Shaping a minibinder against a mussel Rho-GAP protein

The target, a Rho-GAP domain-containing protein from Mytilus galloprovincialis: MTFVNVPWEELDRGINAEGIYRIPGNKQQVEILQVKLQEDPNVDIRSLDIQVNTVATVLKSFFKDTEPLIPPNLQEELLEAAEKYVENREAGKEPEIPEKSTRLLGIRGVLRKISPVNYEVLKYFITHLNELSQHKDKHSMDSRNLALCLWPTILRMDFSSYDKMAQSTKIPGEVIQTLIDQCGFFFHGEPEC

The starting binder, 63 residues long: MIFKYIKMFLIALDAMIDIAKAMRKDDGDGEELEEEIYDILIKSLKKMVKFQREVEKEEEKEQ

Folding the sequences together gives this model.
């Protein structure tokens, strides 16, 4: 998960959310916490004198072995569909369909290739995020912020290549934001907003 | 397996919402914010560990 573009950068006071997530926990502390949790799930974690980024690292490790909802080849197609809209606009092509609709149709075409089970899970998550974004005054989380915080979790991109993706990583967040904002179009048979 | 993924995602989502709430209340005291985030992550981790143990028990019964 990346917080490079998270809204938390305005809160730069020593350790911020970006630092907590980006700086991996000390390997020895991670192992200590994992062993203690295996022995007693109710252990007093604060008593172990373990840094907060270590806790975050152990939490992230639970997702390490799960299969991604969208397989990597479809993730690549999804990002390409989102980028193709920008390329066509810059080339001055004259599509009969509005540029926004062309991008949405491309994205939807990729989503239709996802297995039926994973599609229903994705539909569930995005529908839930859409509902949260409509109540942003209570939760401080509009669709942009939700997408920025959650796109690595939803897409499960390879963390080892994280730095290489930073130069072009706005597209994954924008795709997730688009899924949230256009949830009715993608998952509920409704027209685009 | 699908319910495991949904439950894990919801646990992480609850943590992210709580962190966002803590950041909106922050008056610039980074140590207080870090303490709140620490508590949120600990709570989320305990839920995840308990859930993982329940999954392991169910898998043993199915064998």
């Amino acid at each position: 998960m990346t917080f490079v573009n998270v809204p938390w950068e305005e809160l730069d006071r020593g350790i911020n959310a970006e630092g907590i997530y980006r700086i991996p926990g000390n390997k020895q502390q991670v192992e200590i916490l994992q062993v203690k949790l295996q022995e007693d799930p109710n252990v007093d974690i604060r008593s172990l004198d373990i840094q907060v980024n270590t806790v975050a690292t152990v939490l992230k490790s639970f997702f390490k072995d799960t299969e991604p909802l969208i397989p990597p080849n479809l993730q690549e197609e999804l990002l390409e569909a989102a980028e193709k809209y920008v390329e066509n606009r810059e080339a001055g092509k004259e599509p009969e369909i509005p540029e926004k609709s062309t991008r949405l149709l491309g994205i939807r075409g990729v989503l239709r290739k996802i297995s039926p089970v994973n599609y229903e899970v994705l539909k569930y998550f995005i529908t839930h995020l859409n509902e949260l974004s409509q109540h942003k005054d209570k939760h401080s989380m509009d669709s942009r912020n939700l997408a920025l915080c959650l796109w690595p979790t939803i897409l499960r991109m390879d963390f080892s290549s994280y730095d290489k993706m930073a130069q072009s990583t706005k597209i994954p967040g924008e795709v997730i934001q688009t899924l949230i904002d256009q949830c009715g179009f993608f998952f509920h048979g409704e027209p685009e907003c | 397996m699908i319910f495991k993924y949904i439950k894990m995602f919801l646990i992480a989502l609850d943590a992210m919402i709580d962190i966002a709430k803590a950041m909106r209340k922050d008056d610039g005291d980074g140590e207080e914010l870090e303490e709140e985030i620490y508590d949120i992550l600990i709570k989320s981790l305990k839920k995840m560990v308990k859930f993982q143990r329940e999954v392991e028990k169910e898998e043993e019964k199915e064998q």

The site is largely helical and hydrophobic. The binder's first helix lies against target F62, F63, V121, Y124 and F125, while its second covers target L37, V55 and L59 and forms salt bridges with target R46. Every structure and binding outcome here is computed, not measured. Each variant is compared with the reference, the best design so far, and all changes are to binder residues.

How do L13->Y, K21->S, M23->Y and Y38->D alter binding? They are predicted to erode it severely, leaving no reliable pose. In the reference, binder L13 sits against target L129 and L150, while binder K21 and M23 only graze the target. Binder Y38 rests on target R46, V52 and V55 and hydrogen-bonds to the target's I50 backbone. A short, charged aspartate probably cannot replace that ring, though any of the changes may contribute.

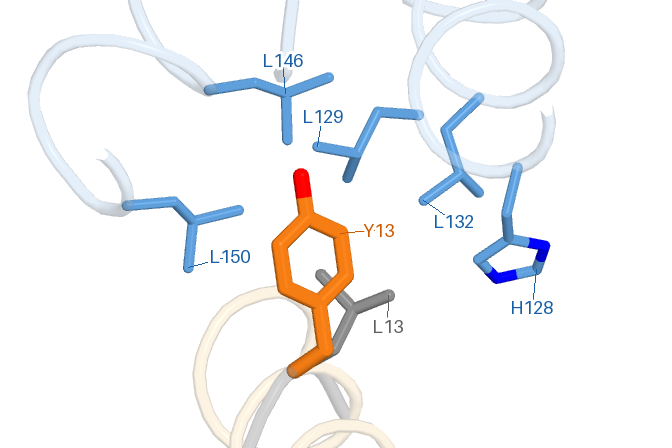
L13->Y near target L129, L132 and L150, with the variant overlaid on the earlier pose; old side chains are gray, new ones orange and target residues blue. In every panel, a dashed line is a polar contact in that particular model; the text goes by what most predictions agree on, which may be fewer bonds.

Does I37->N reduce affinity for the target? Yes, predicted affinity falls sharply. Binder I37, in the second helix, lies against target I20, and the variant has no dependable pose. Asparagine is polar and less suited to a helix, so it may spoil both that hydrophobic contact and the helix presenting it.

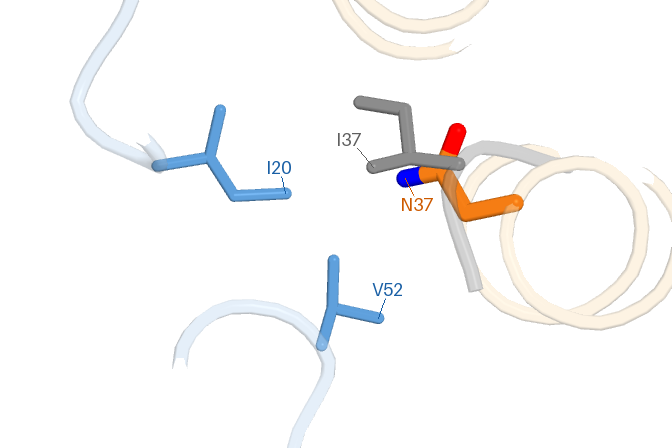
I37->N beside target I20 and V52.

What is the effect of M8->A? It is unfavourable: modelled binding suffers. Binder M8 reaches from the first helix to target F62 and F63, and with alanine the model cannot place the binder confidently. A lone methyl group is probably too short to reach those rings.

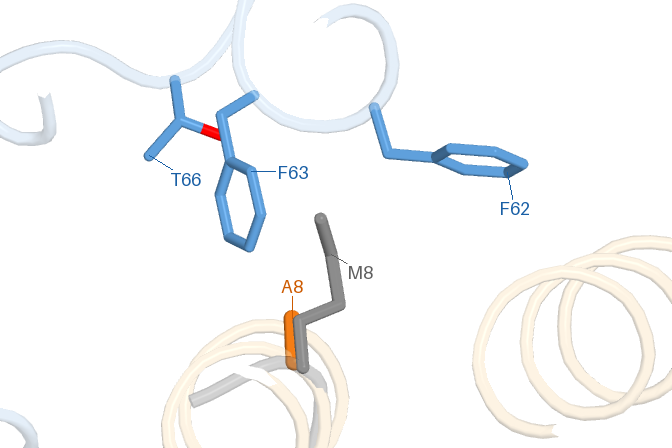
M8->A beside target F62, F63 and T66.

Would a variant with I6->T, I17->F, M23->K and D39->K outcompete the reference? No, it is expected to lose by a wide margin, and its pose is uncertain. Binder I6 nestles among target V121, Y124 and F125, where threonine offers less hydrophobic surface. Binder D39 pairs with target R46, which lysine would tend to repel. Binder I17 and M23 make only glancing contact, but no change is tested alone.

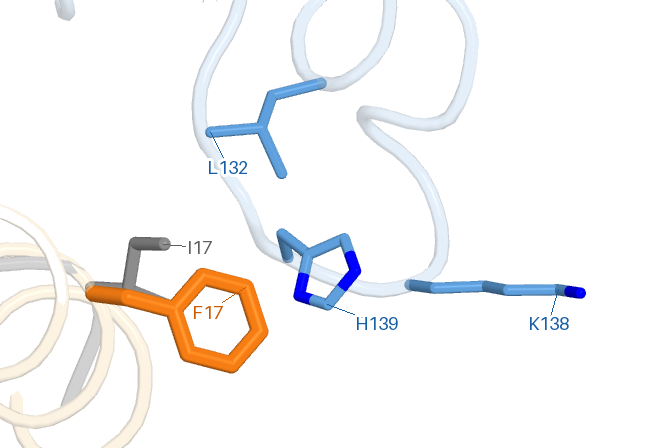
I17->F near target L132, K138 and H139, with the variant overlaid on the earlier pose.

What does F9->P do to binding? It erodes predicted binding, and no clear pose emerges. Binder F9 leans on target F125, T153 and I154. Proline offers less surface and lacks the backbone NH that a helix needs, so it may distort the first helix.

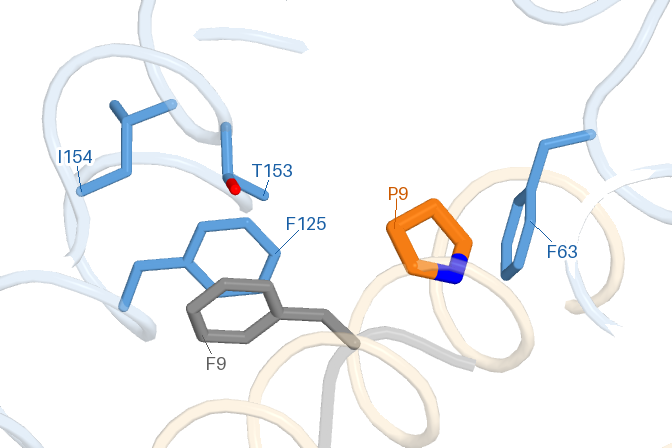
F9->P with target F63, F125, T153 and I154.

Do I2->L, F9->I, E35->Q and L41->A lower affinity? Yes, computed affinity drops steeply, and the binder's position is unresolved. In the reference, binder I2 touches target V117 and V121, and binder F9 touches target F125. Glutamine cannot keep binder E35's salt bridge with target R46, and alanine shortens binder L41, which covers target V55 and A56. Which change matters most is unknown.

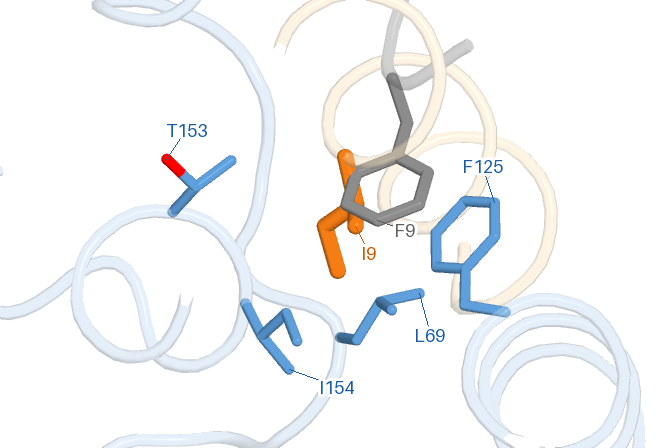
F9->I near target L69, F125, T153 and I154, with the variant overlaid on the earlier pose.

How should F9->W, R24->K, D39->N and R53->D be judged? As unfavourable: predicted binding suffers, with no trustworthy pose. Tryptophan may crowd binder F9's place by target F125, and asparagine removes the charge that binder D39 offers target R46. Binder R24 touches target S140, while binder R53 lies on target P41 and hydrogen-bonds to the target's Q38 backbone, a bond aspartate is ill equipped to make. These effects cannot be separated.

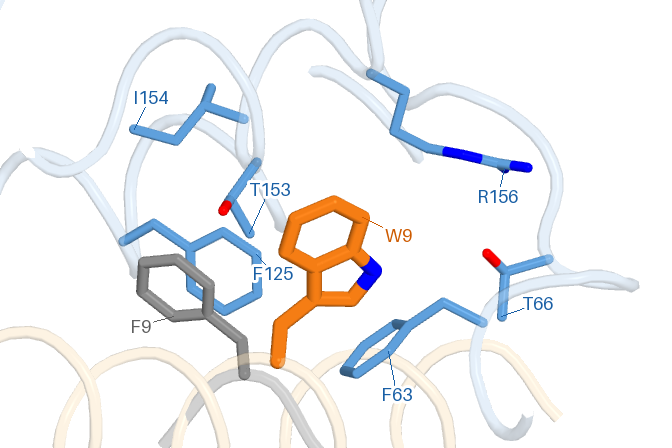
F9->W with target F125, T153, I154 and R156.

Would the Y5->F variant beat the reference? Plausibly not; the two are evenly matched in prediction. Binder Y5 touches target L69, whereas phenylalanine meets target F63, T66 and V121, and binder L10 and A20 gain contacts with target F125 and C149, respectively. The hydroxyl appears dispensable, but the new packing brings no clear advantage, so the reference stays.

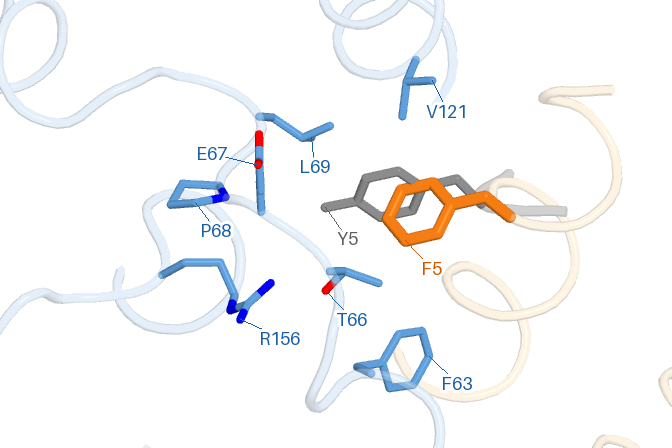
Y5->F among target F63, T66, L69 and V121.

How do Y5->N, F9->I, A20->L and K50->R change binding? They are predicted to boost it greatly, and the pose shifts. Binder N5 leaves target L69 for T66 and hydrogen-bonds to the target's E67 backbone, a good use of an amide beside a loop. Binder I9 lies on target F63, T66 and L69, away from the F125 patch that phenylalanine occupied. Binder L20 extends alanine's contact with target M141 to L132 and L146, and binder R50 finds a hydrogen bond to target N42.

Elsewhere, binder D14 gains a hydrogen bond to target Y124, while binder I2 loses its contacts and binder M8 leaves target F63. Smaller residues at 5 and 9 and a larger one at 20 may let the first helix settle differently. No single change can take the credit, and F9->I has already appeared in a losing combination. This variant becomes the reference.

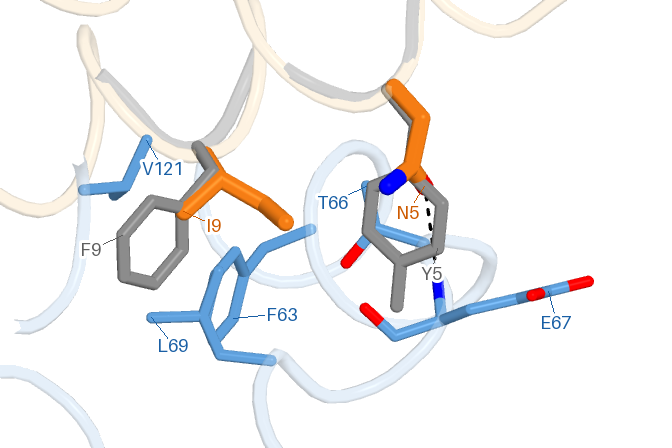
F9->I and Y5->N by target F63, T66, E67 and L69, with the old binder overlaid on the new pose.

Does A12->F reduce affinity? No, predicted affinity increases. Binder A12 touches only target F63, while phenylalanine also reaches target L59 and K60. The ring probably fills spare room against these side chains, outweighing the contacts lost between binder M16 and target F125 and between binder M23 and target M141. The change is carried forward into the reference.

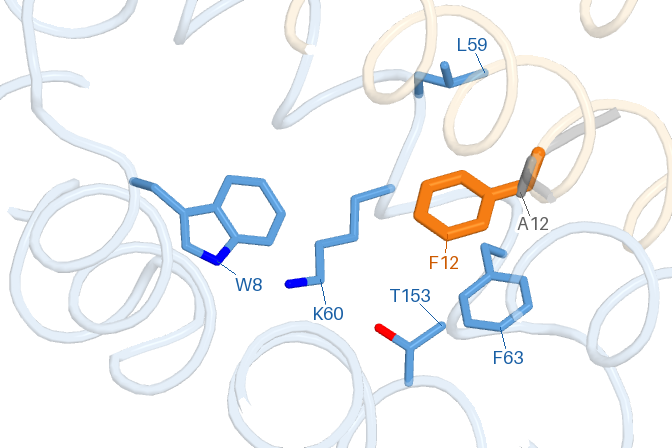
A12->F with target L59, K60 and F63.

What is the effect of K21->L, K25->T, E34->T and L45->M? It is strongly unfavourable: modelled binding suffers badly. Binder L21 still only brushes the target, while binder T25 and T34 pick up target H139 and I20, respectively. Binder M45 keeps most of leucine's hydrophobic neighbours but exchanges target F62 for I45. Binder D14 loses its bond to target Y124, and binder I17 moves from target Y124 and H128 toward L129. Poorer seating of the first helix may be responsible.

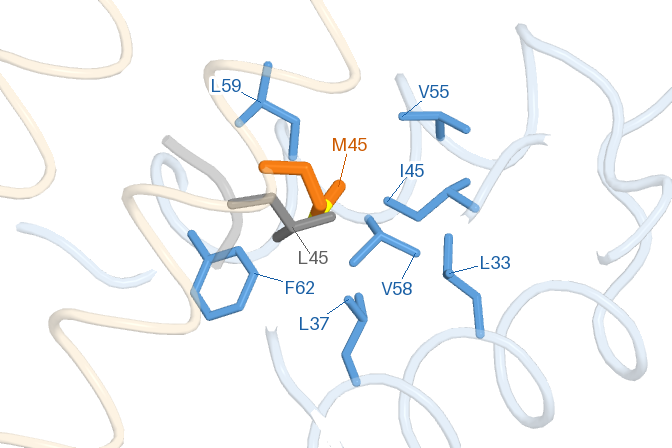
L45->M among target L37, I45, V55, V58, L59 and F62.

Would a variant with L20->Y, M48->Q, Q52->E and R53->L outcompete the reference? No, it is predicted to fall far behind. Binder Y20 gives up target L132, binder Q48 gives up target L59, and binder E52 stays against target F62, now carrying a charge. Binder L53 loses arginine's bond to the target's Q38 backbone and scarcely reaches target P41. The links from binder R24 to target E131 and binder D26 to target K138 also vanish. More polar groups on hydrophobic surfaces are one plausible cause.

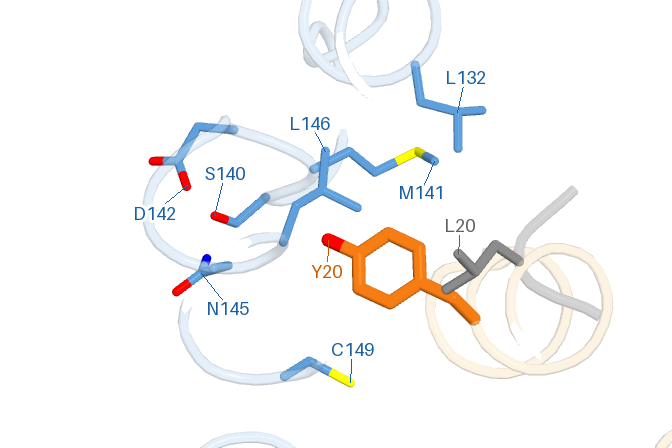
L20->Y with target L132, M141, L146 and C149.

What do I9->Y, A15->Y, L33->I and I37->V do to binding? They erode predicted binding heavily, and no convincing pose remains. Binder I9 fits against target F63, T66 and L69, and binder A15 just reaches target L59, so tyrosines may be too bulky there. Binder L33 has no steady target contact and binder I37 now only grazes target V52, although their replacements could affect the binder's own packing.

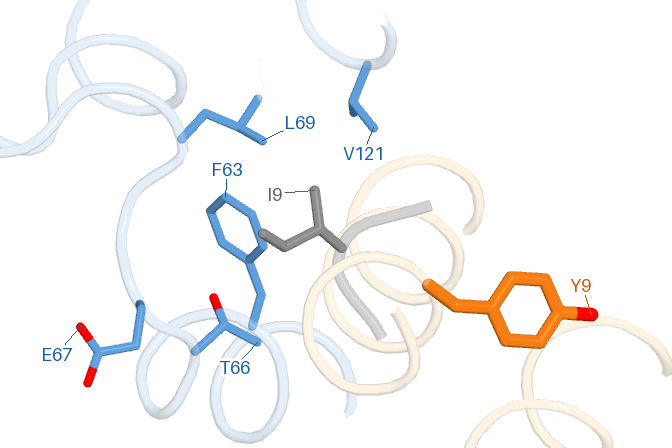
I9->Y near target F63, T66 and L69, with the variant overlaid on the earlier pose.

Does M16->E lower affinity? No, computed affinity looks steady, and the reference is retained. Binder M16 only skims target F125 and L150, while glutamate lies against F125. The position seems peripheral enough to accept a charge. The salt bridge from binder R24 to target E131 disappears without evident cost.

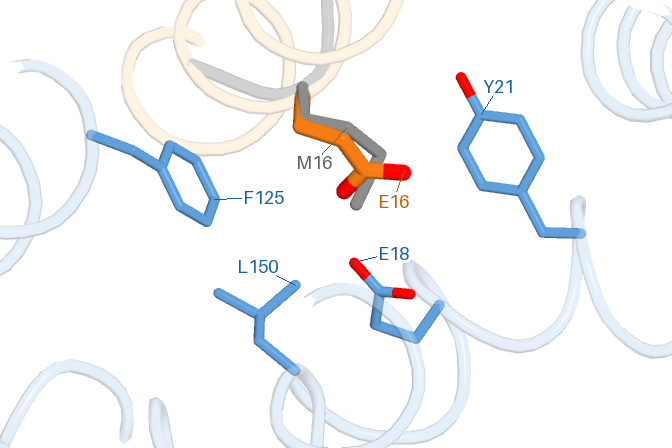
M16->E near target E18, Y21, F125 and L150.

How should I9->E, F12->I, K25->P and M48->V be judged? As very unfavourable: predicted binding declines sharply. Binder E9 gains a hydrogen bond to target T66 and a salt bridge with target R156, but leaves target L69. Binder I12 trades target K60 for F62, binder P25 touches target H139, and binder V48 keeps methionine's partners. Binder N5 also loses its hold on target E67, and binder I17 leaves target Y124. The new polar bonds may not repay placing a charge in a hydrophobic patch, though the other changes could matter as much.

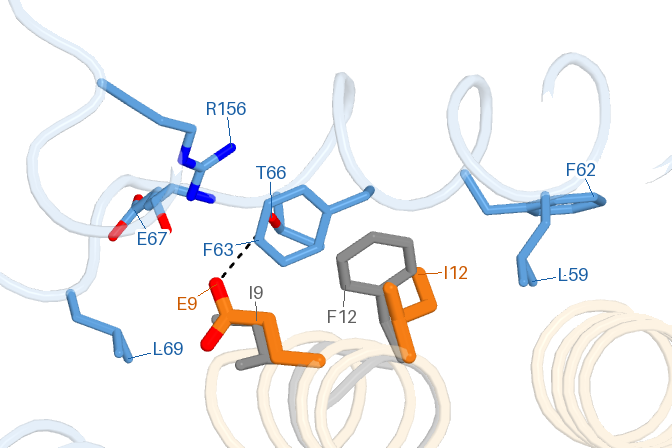
I9->E and F12->I with target L59, F62, F63, T66, L69 and R156.

Would a variant with F12->Y, L13->F, E34->Q and L41->E beat the reference? No, it is expected to lose heavily. The pose shifts, and binder Y12, Q34 and E41 have no lasting target contact. That abandons binder F12's place on target L59, K60 and F63, and binder L41's on target V55 and A56. Binder F13 moves from leucine's partner, target F125, to F63 and L69, and binder N5 loses target E67. Added bulk in one helix and charge in the other may together dislodge the binder.

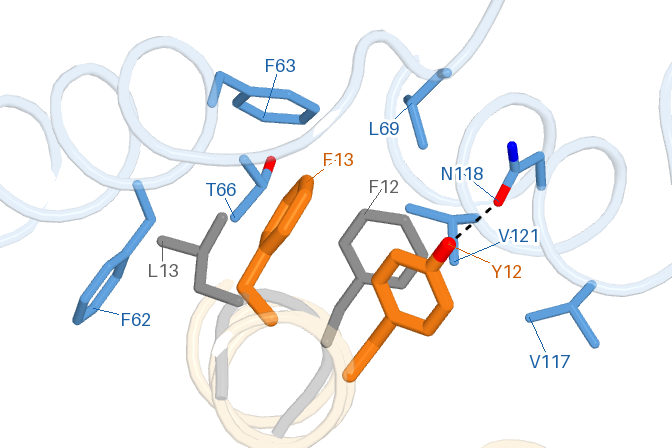
F12->Y and L13->F near target F62, F63, L69 and V121, with the old binder overlaid on the new pose.

How does K46->Q change binding? It leaves predicted binding about as it is, so the reference stands. Binder K46 hardly meets target V43, whereas glutamine hydrogen-bonds to that residue's backbone and rests on target I45. Meanwhile, binder R24 and D26 lose their links to target E131 and K138. These gains and losses may cancel, or may each be worth little.

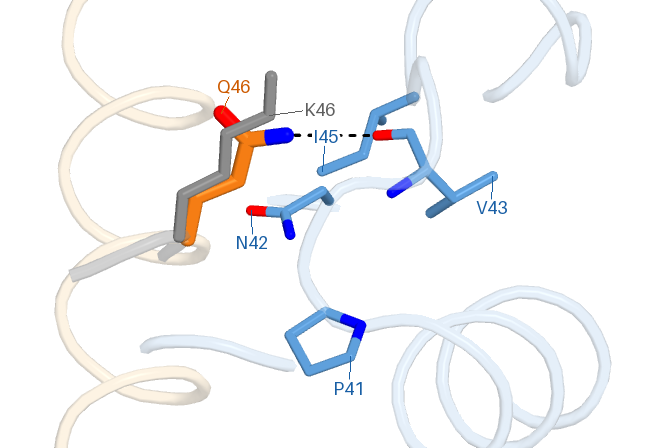
K46->Q beside target P41, N42, V43 and I45.

Does Q52->L reduce affinity? Yes, modelled affinity drops greatly, and the pose becomes unreliable. Binder Q52 lies against target F62, a ring that might seem to welcome leucine. That contact does not explain the result.

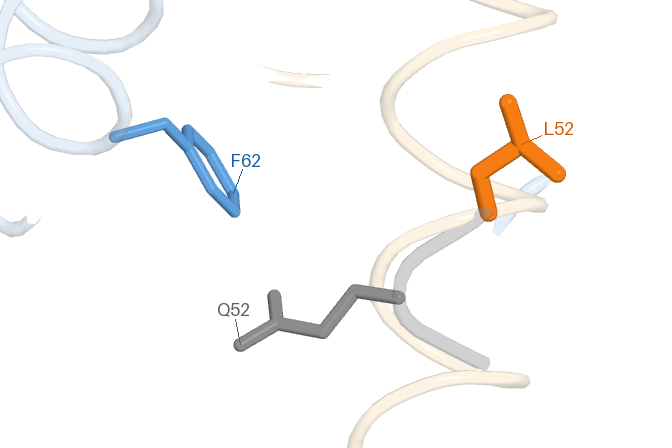
Q52->L beside target F62, with the variant overlaid on the earlier pose.

The best design overall carries Y5->N, F9->I, A12->F, A20->L and K50->R. It has a confidently modelled interface and is predicted to bind far better than the starting binder.

Its sequence: MIFKNIKMILIFLDAMIDILKAMRKDDGDGEELEEEIYDILIKSLKKMVRFQREVEKEEEKEQ

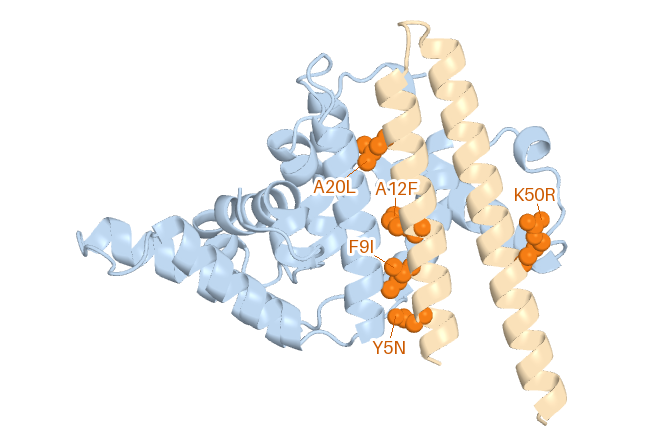
The whole final complex, with the target pale blue, the binder pale orange and side chains that differ from the start as orange spheres.

What does this target want from a binder? The predictions favor hydrophobic coverage from both helices, especially around target L59, F62 and F63. On the binder's first helix, single changes support phenylalanine at 12 and methionine at 8 over alanine. Binder N5 by the target's E67 backbone, I9 against target L69 and L20 against target L132 and L146 are favored as part of a set. Binder I6, L10, L13 and I17 cover the target's V121, Y124 and F125 patch.

On the binder's second helix, the favored design keeps aromatic Y38 and hydrophobic L41, I42, L45, M48 and V49. Binder D39 supplies a negative charge for target R46, and binder R53 a hydrogen bond to the target's Q38 backbone. These are supported by their contacts more than by individual tests. Binder positions 16 and 46 tolerate the polar replacements tried.

The predictions argue against proline at binder position 9, asparagine at 37 and leucine at 52, each tested alone. Less certainly, they discourage charges at binder positions 9, 38 and 41 and tyrosine at 9, 12 and 20, which appear only in combinations. An extra hydrogen bond or salt bridge does not by itself assure better predicted binding.